# Substitutions in a minibinder against an ArsR/SmtB family transcription factor

The target is an ArsR/SmtB family transcription factor from Spirosoma sp. KNUC1025.

Target sequence: MYTTPSMTDSKIDQVAAAIEAIAHPSRLQILLALSETQSLPASALQHHLQLSVPVLSSHLTHLTDQRLLSLQQQDNEPYYSLANTSLQKVVALIQTTYL

Starting binder: METKEEKTEKTIEEFFKELYKWYNDLFDEDEDEDEDEEYFYKKFLRYLKNDRPELYRKLKSFVDS

This is the structural model for those sequences.
């Protein structure tokens, strides 16, 4: 019998990847900024966090690839937001418990 | 009486439950799945402790800081 990864195994892998993505100082700062402001362009995040453009771009790409952020075009510039309400609760939990 | 370690584990459970919801919301996992949240959490915790101990330690350090 040929077996494939179950839905449960895929969930485990994706949740583990999300935790690893969140457990990084710069990426956590991005998530916290987006929890305070529903949607921000990369330029605003750069100003707020004082990260260099290459560093910020790498982190935003990583978070988007892990589906922690969503991307919408506004005013000729991409805007980032937390992927859904459940992730907003994750970030709020981190903020109230750890910070 | 709750110890600091017990509070840490409860916080990790809450953190995971919200991440589990995030995953389900993204992938529309409401299709008659009988897998309950508690069973999935127990499986995930076993995975972290046995297969990804470095990630488990990162989560605990978040809570302990």
């Amino acid at each position: 019998m040929y077996t494939t990864p179950s839905m449960t195994d895929s969930k485990i892998d994706q949740v583990a990847a999300a935790i690893e993505a969140i457990a990084h100082p710069s990426r956590l700062q991005i998530l916290l900024a987006l929890s305070e402001t529903q949607s921000l362009p990369a330029s605003a995040l750069q100003h707020h966090l004082q990260l260099s453009v290459p560093v910020l771009s790498s982190h935003l790409t990583h978070l988007t690839d892990q589906r922690l952020l969503s991307l919408q075009q506004q005013d000729n510039e991409p805007y980032y937001s937390l992927a859904n309400t459940s992730l907003q609760k994750v970030v709020a939990l981190i903020q109230t418990t750890y910070l | 009486m709750e110890t600091k370690e017990e509070k840490t584990e409860k916080t990790i459970e809450e953190f995971f439950k919200e991440l589990y919801k995030w995953y389900n919301d993204l992938f529309d996992e409401d299709e008659d799945e009988d897998e309950d949240e508690e069973y999935f959490y127990k499986k995930f915790l076993r995975y972290l402790k046995n297969d990804r101990p470095e990630l488990y330690r990162k989560l605990k350090s978040f809570v302990d800081s």

All structures and outcomes here are computed predictions about the binding interface, not measurements.

## 1. Lys21 to Phe

After changing Lys21 to Phe, the binder is predicted to lose affinity relative to the template (the best design so far, here the starting one). Lys21, in helix 1, only grazes target Ser86, which hardly explains the loss. The mutant cannot be placed confidently on the target.

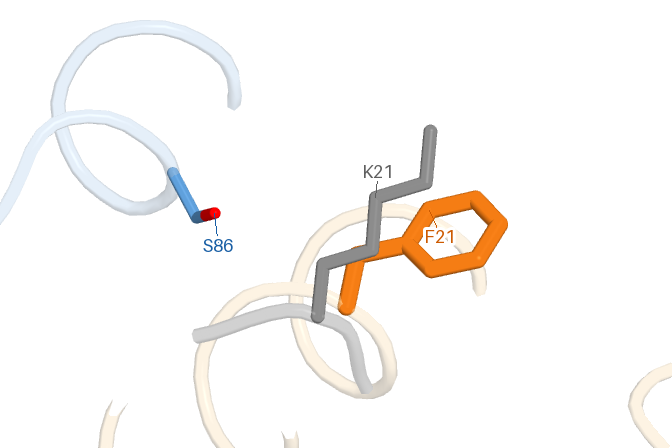
Lys21 to Phe near target Ser86, with the old side chain gray, the new one orange and target residues blue. These views use one predicted model apiece and draw its polar contacts as dashes; a bond that most other predictions lack is treated as absent in the text.

## 2. Glu18 to Asp and Phe40 to Trp

With Glu18 to Asp and Phe40 to Trp in place, the modelled binder underperforms the template. Glu18 (helix 1) rests against target Lys89, and Phe40 (helix 2) against target Thr8, Lys11 and Ile12. No reliable pose emerges, and either the shorter acid or the larger ring could be responsible.

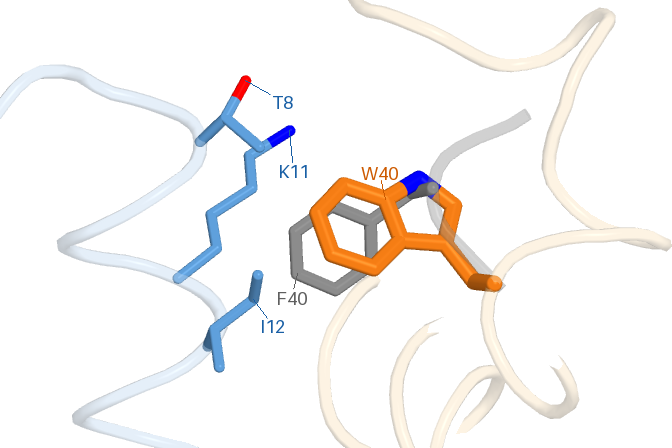
Phe40 to Trp, with target Thr8, Lys11 and Ile12.

## 3. Tyr47 to Trp

Compared with the template, the Tyr47 to Trp mutant shows a predicted loss of affinity. Tyr47, in helix 2, leans on target Ile12. The bulkier indole may fit poorly there, though its placement is uncertain.

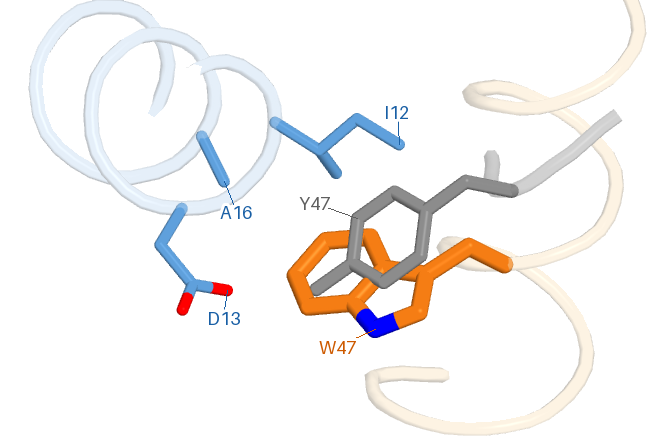
Tyr47 to Trp beside target Ile12, Asp13 and Ala16.

## 4. Tyr23 to Phe

The binder with Tyr23 to Phe is expected to underperform the template. Tyr23, in helix 1, lies against target Lys11 and Gln14. Its hydroxyl may suit these polar neighbours, but no hydrogen bond is evident and the mutant has no dependable pose.

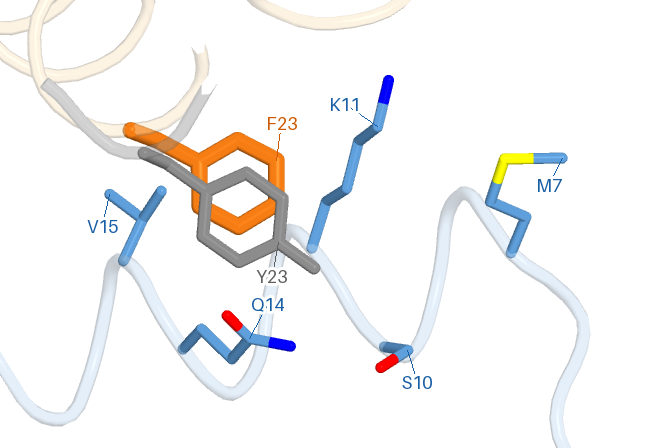
Tyr23 to Phe near target Lys11, Gln14 and Val15.

## 5. Glu35 to Leu

Glu35 to Leu leaves predicted target engagement comparable to the template's and is not kept. Neither side chain contacts the target steadily from this helix 2 position, so the added hydrophobic surface presumably goes unused.

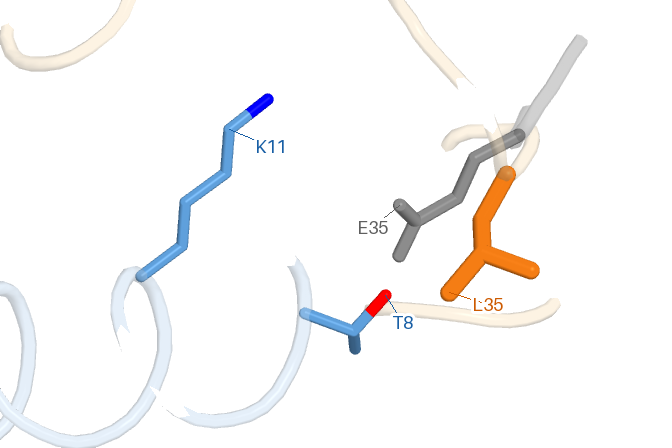
Glu35 to Leu, with target Thr8 and Lys11.

## 6. Leu19 to Trp

After the Leu19 to Trp substitution, predicted affinity falls below the template's. Binder Leu19, in helix 1, nestles among target Val15, Ile19 and Val90. The mutant finds no convincing pose, plausibly because tryptophan is too large for this aliphatic patch.

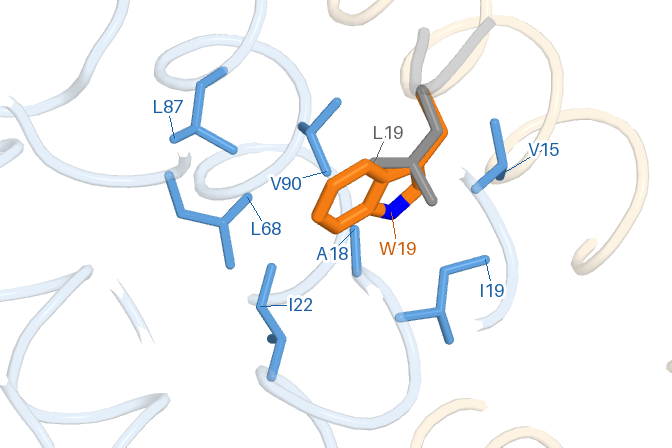
Leu19 to Trp among target Val15, Ile19 and Val90.

## 7. Thr11 to Arg

With Thr11 to Arg in place, the binder is predicted to outbind the template by a wide margin and replaces it. Thr11, in helix 1, touches target Thr97. Arg11 instead lies against target Tyr98 and makes a backbone hydrogen bond with it.

Binder Phe15 also picks up target Ile22 and Tyr98, and binder Leu19 reaches target Ala18. This extra packing may outweigh two losses: binder Glu18 leaves target Lys89, and binder Lys43 loses its salt bridge to target Asp9.

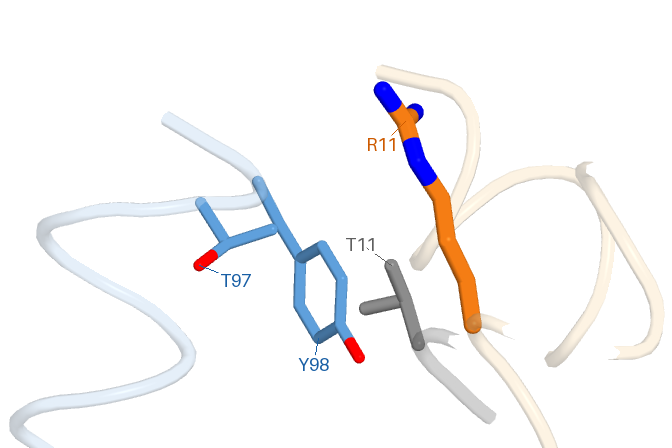
Thr11 to Arg beside target Thr97 and Tyr98.

## 8. Tyr47 to Arg

Against the new template, the Tyr47 to Arg mutant shows a large predicted loss of affinity. A flexible, charged side chain replaces the ring on target Ile12, and no trustworthy pose results. Since tryptophan also loses, tyrosine's particular size and shape seem to matter.

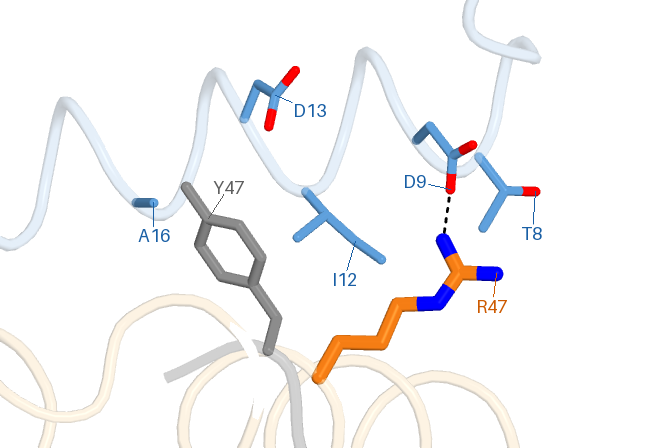
Tyr47 to Arg near target Asp9, Ile12 and Asp13.

## 9. Arg52 to Ser

The binder with Arg52 to Ser falls far short of the template in predicted affinity. Arg52, in the loop between helices 2 and 3, forms a salt bridge with target Glu20. Serine has neither the charge nor the reach, which may explain why the mutant cannot be placed reliably.

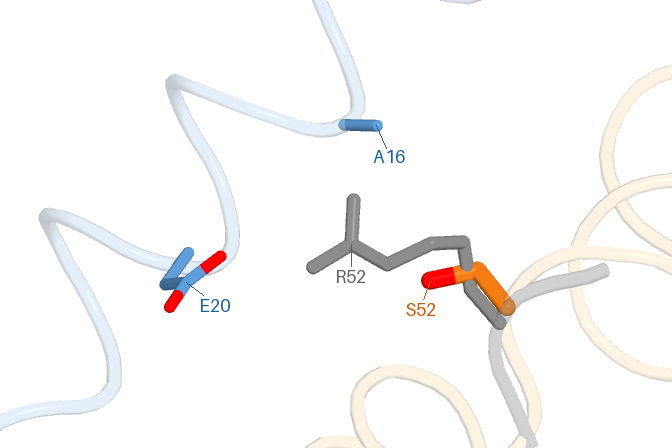
Arg52 to Ser, with target Ala16 and Glu20.

## 10. Asp25 to Thr and Phe44 to Ile

Together, Asp25 to Thr and Phe44 to Ile sharply reduce predicted engagement relative to the template. Asp25 (helix 1) hydrogen-bonds to target Ser86, while Phe44 (helix 2) spans target Ile12, Val15, Ala16 and Ile19. Isoleucine may cover less of that surface, but the pose is uncertain and the two effects cannot be separated.

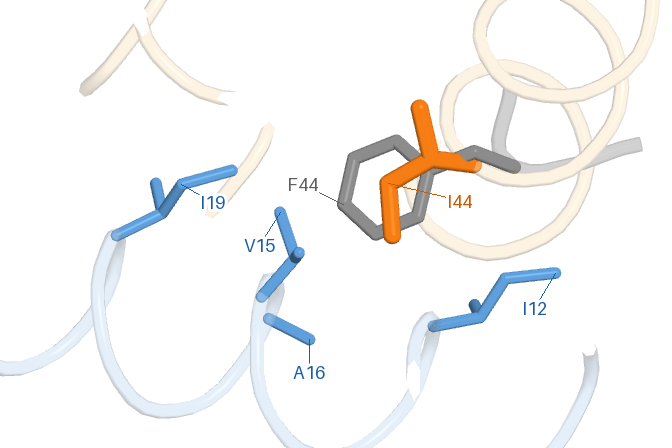
Phe44 to Ile against target Ile12, Val15, Ala16 and Ile19.

## 11. Tyr20 to Asn and Phe44 to Tyr

After Tyr20 to Asn and Phe44 to Tyr, the binder is expected to bind more weakly than the template. Asn20, in helix 1, preserves tyrosine's hydrogen bond to target Lys11. Binder Tyr44 keeps target Ile12 and Val15 but loses Ala16 and Ile19, perhaps because a hydroxyl suits this nonpolar surface poorly. Binder Arg11 and Phe15 also part from target Tyr98, although binder Phe16 and Glu18 gain contacts. Neither substitution can be blamed alone.

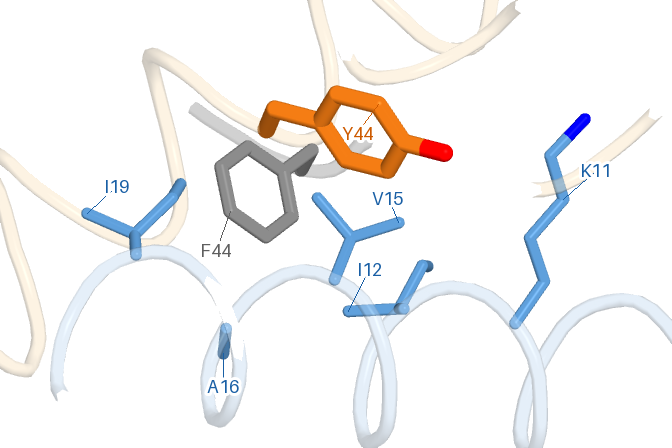
Phe44 to Tyr near target Ile12, Val15, Ala16 and Ile19.

## 12. Phe62 to Ile

With Phe62 to Ile in place, the modelled binder outbinds the template and is carried forward. Phe62, in helix 3, contacts target Ala23, Leu28, Ile94 and Tyr98. Ile62 retains only Ala23 and Tyr98, but its backbone now hydrogen-bonds to that of target Gln95. The smaller side chain may let the chains settle closer. Meanwhile, binder Glu18 regains target Lys89, binder Phe15 loses target Ile19, and binder Arg11 lets go of target Tyr98.

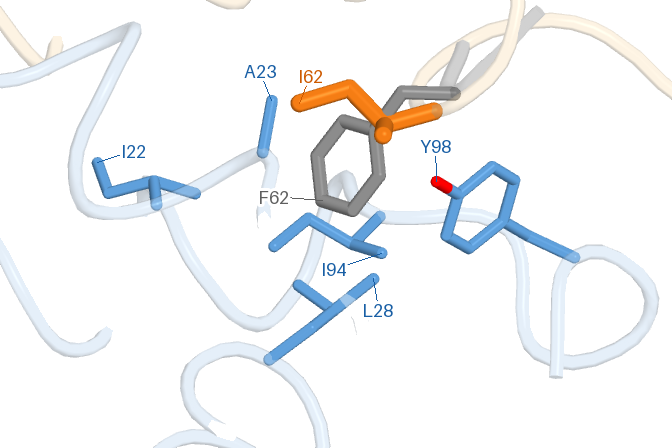
Phe62 to Ile near target Ala23, Leu28 and Tyr98, with the old binder overlaid on the new pose.

## 13. Glu35 to Ala and Ile62 to Leu

Compared with the template, the mutant carrying Glu35 to Ala and Ile62 to Leu shows essentially unchanged predicted affinity, so neither is kept. Ala35 gives up a marginal contact with target Thr8. Leu62 meets target Ile22 and Ala23, losing Tyr98 and the Gln95 hydrogen bond. A new backbone hydrogen bond from binder Val63 to target Thr97 may help compensate.

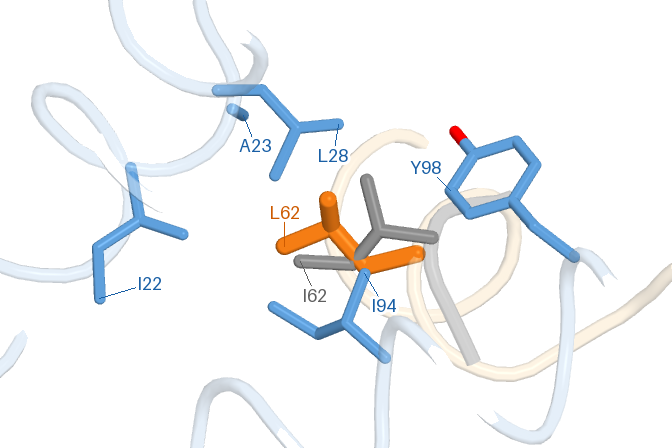
Ile62 to Leu beside target Ile22, Ala23 and Tyr98.

## 14. Arg52 to Tyr

The binder with Arg52 to Tyr is predicted to underperform the template severely. As with serine, no credible pose appears. Small and large neutral residues both fare badly, suggesting that the charge pairing with target Glu20 is what counts.

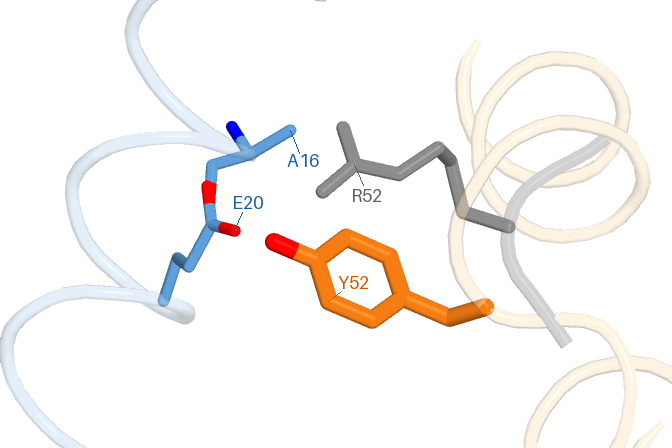
Arg52 to Tyr near target Ala16 and Glu20, with the mutant overlaid on the earlier pose.

## 15. Phe16 to Ile and Lys58 to Asn

Phe16 to Ile with Lys58 to Asn improves predicted engagement, making this mutant the template. Phe16 (helix 1) only brushes target Val15, and Ile16 has no persistent contact. Lys58 (helix 3) rests on target Ala23, which Asn58 merely skims.

Those changes don't explain the gain, and neither substitution is tested alone. The effect may be indirect: binder Trp22 and Phe40 gain target Gln14 and Val15, respectively, while binder Glu18 and Tyr23 lose target Val90 and Val15.

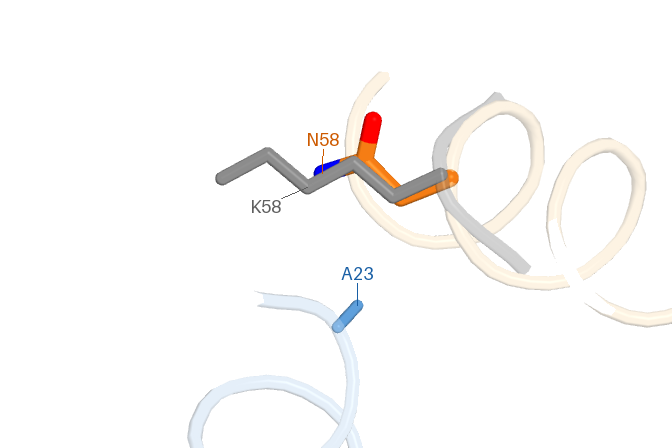
Lys58 to Asn beside target Ala23.

## 16. Asp32 to Glu

After Asp32 to Glu, predicted affinity is on par with the template's, and the substitution is dropped. Neither acid holds a target contact from this loop. Binder Lys43 regains its salt bridge to target Asp9, without evident benefit.

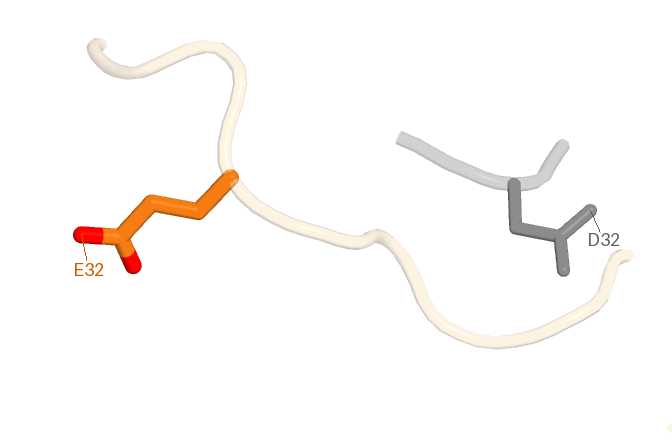
Asp32 to Glu, with the old binder overlaid on the new pose and no target residue close enough to draw.

## 17. Phe27 to Tyr and Asp32 to Glu

With Phe27 to Tyr and Asp32 to Glu in place, the modelled binder matches the template, which stays. Tyr27, in helix 1, keeps phenylalanine's contact with target Arg67 and adds Gln14, while binder Glu32 remains unengaged. Binder Trp22 loses target Gln14 and binder Phe40 loses target Ile12, so the changes may cancel.

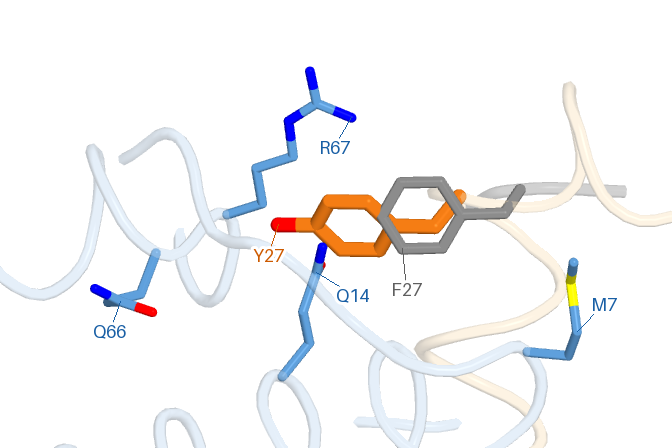
Phe27 to Tyr near target Gln14, Gln66 and Arg67.

## What this target wants from a binder

The best design is mutant 15, predicted to bind far better than the start. It combines Thr11 to Arg, Phe16 to Ile, Lys58 to Asn and Phe62 to Ile.

Final sequence: METKEEKTEKRIEEFIKELYKWYNDLFDEDEDEDEDEEYFYKKFLRYLKNDRPELYRNLKSIVDS

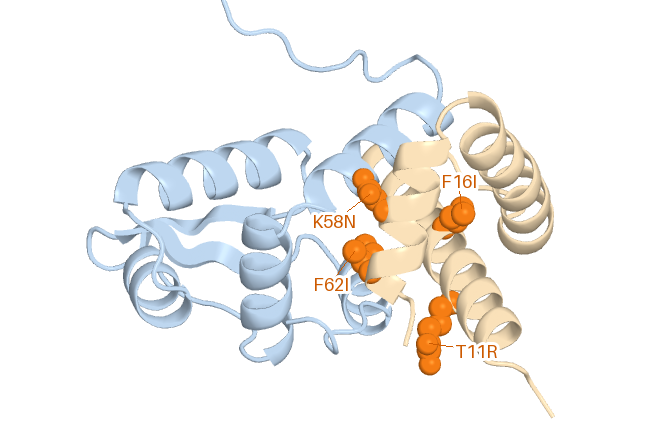
The final complex, with the target pale blue, the binder pale orange and the substituted side chains as orange spheres.

The predictions favor well-fitted hydrophobic side chains over target Ile12, Val15, Ile19, Ile22 and Val90, supplied by binder Phe15, Leu19, Phe40, Phe44, Tyr47, Leu55 and Leu59. Around them, they favor binder Tyr23 against target Lys11 and Gln14, and especially a long, positive side chain at binder position 52 facing target Glu20. Binder Trp22, never varied, hydrogen-bonds to the backbone of target Arg67.

At binder position 62, a medium-sized aliphatic residue is preferred to phenylalanine. Arginine at binder position 11 brings the largest predicted gain, although its direct contacts do not persist in the final model.

The predictions argue against tryptophan at binder positions 19 and 47, arginine at 47, phenylalanine at 21 or 23, and neutral residues at 52. Replacing binder Phe40 or Phe44 also looks unfavorable, though that evidence comes only from double mutants.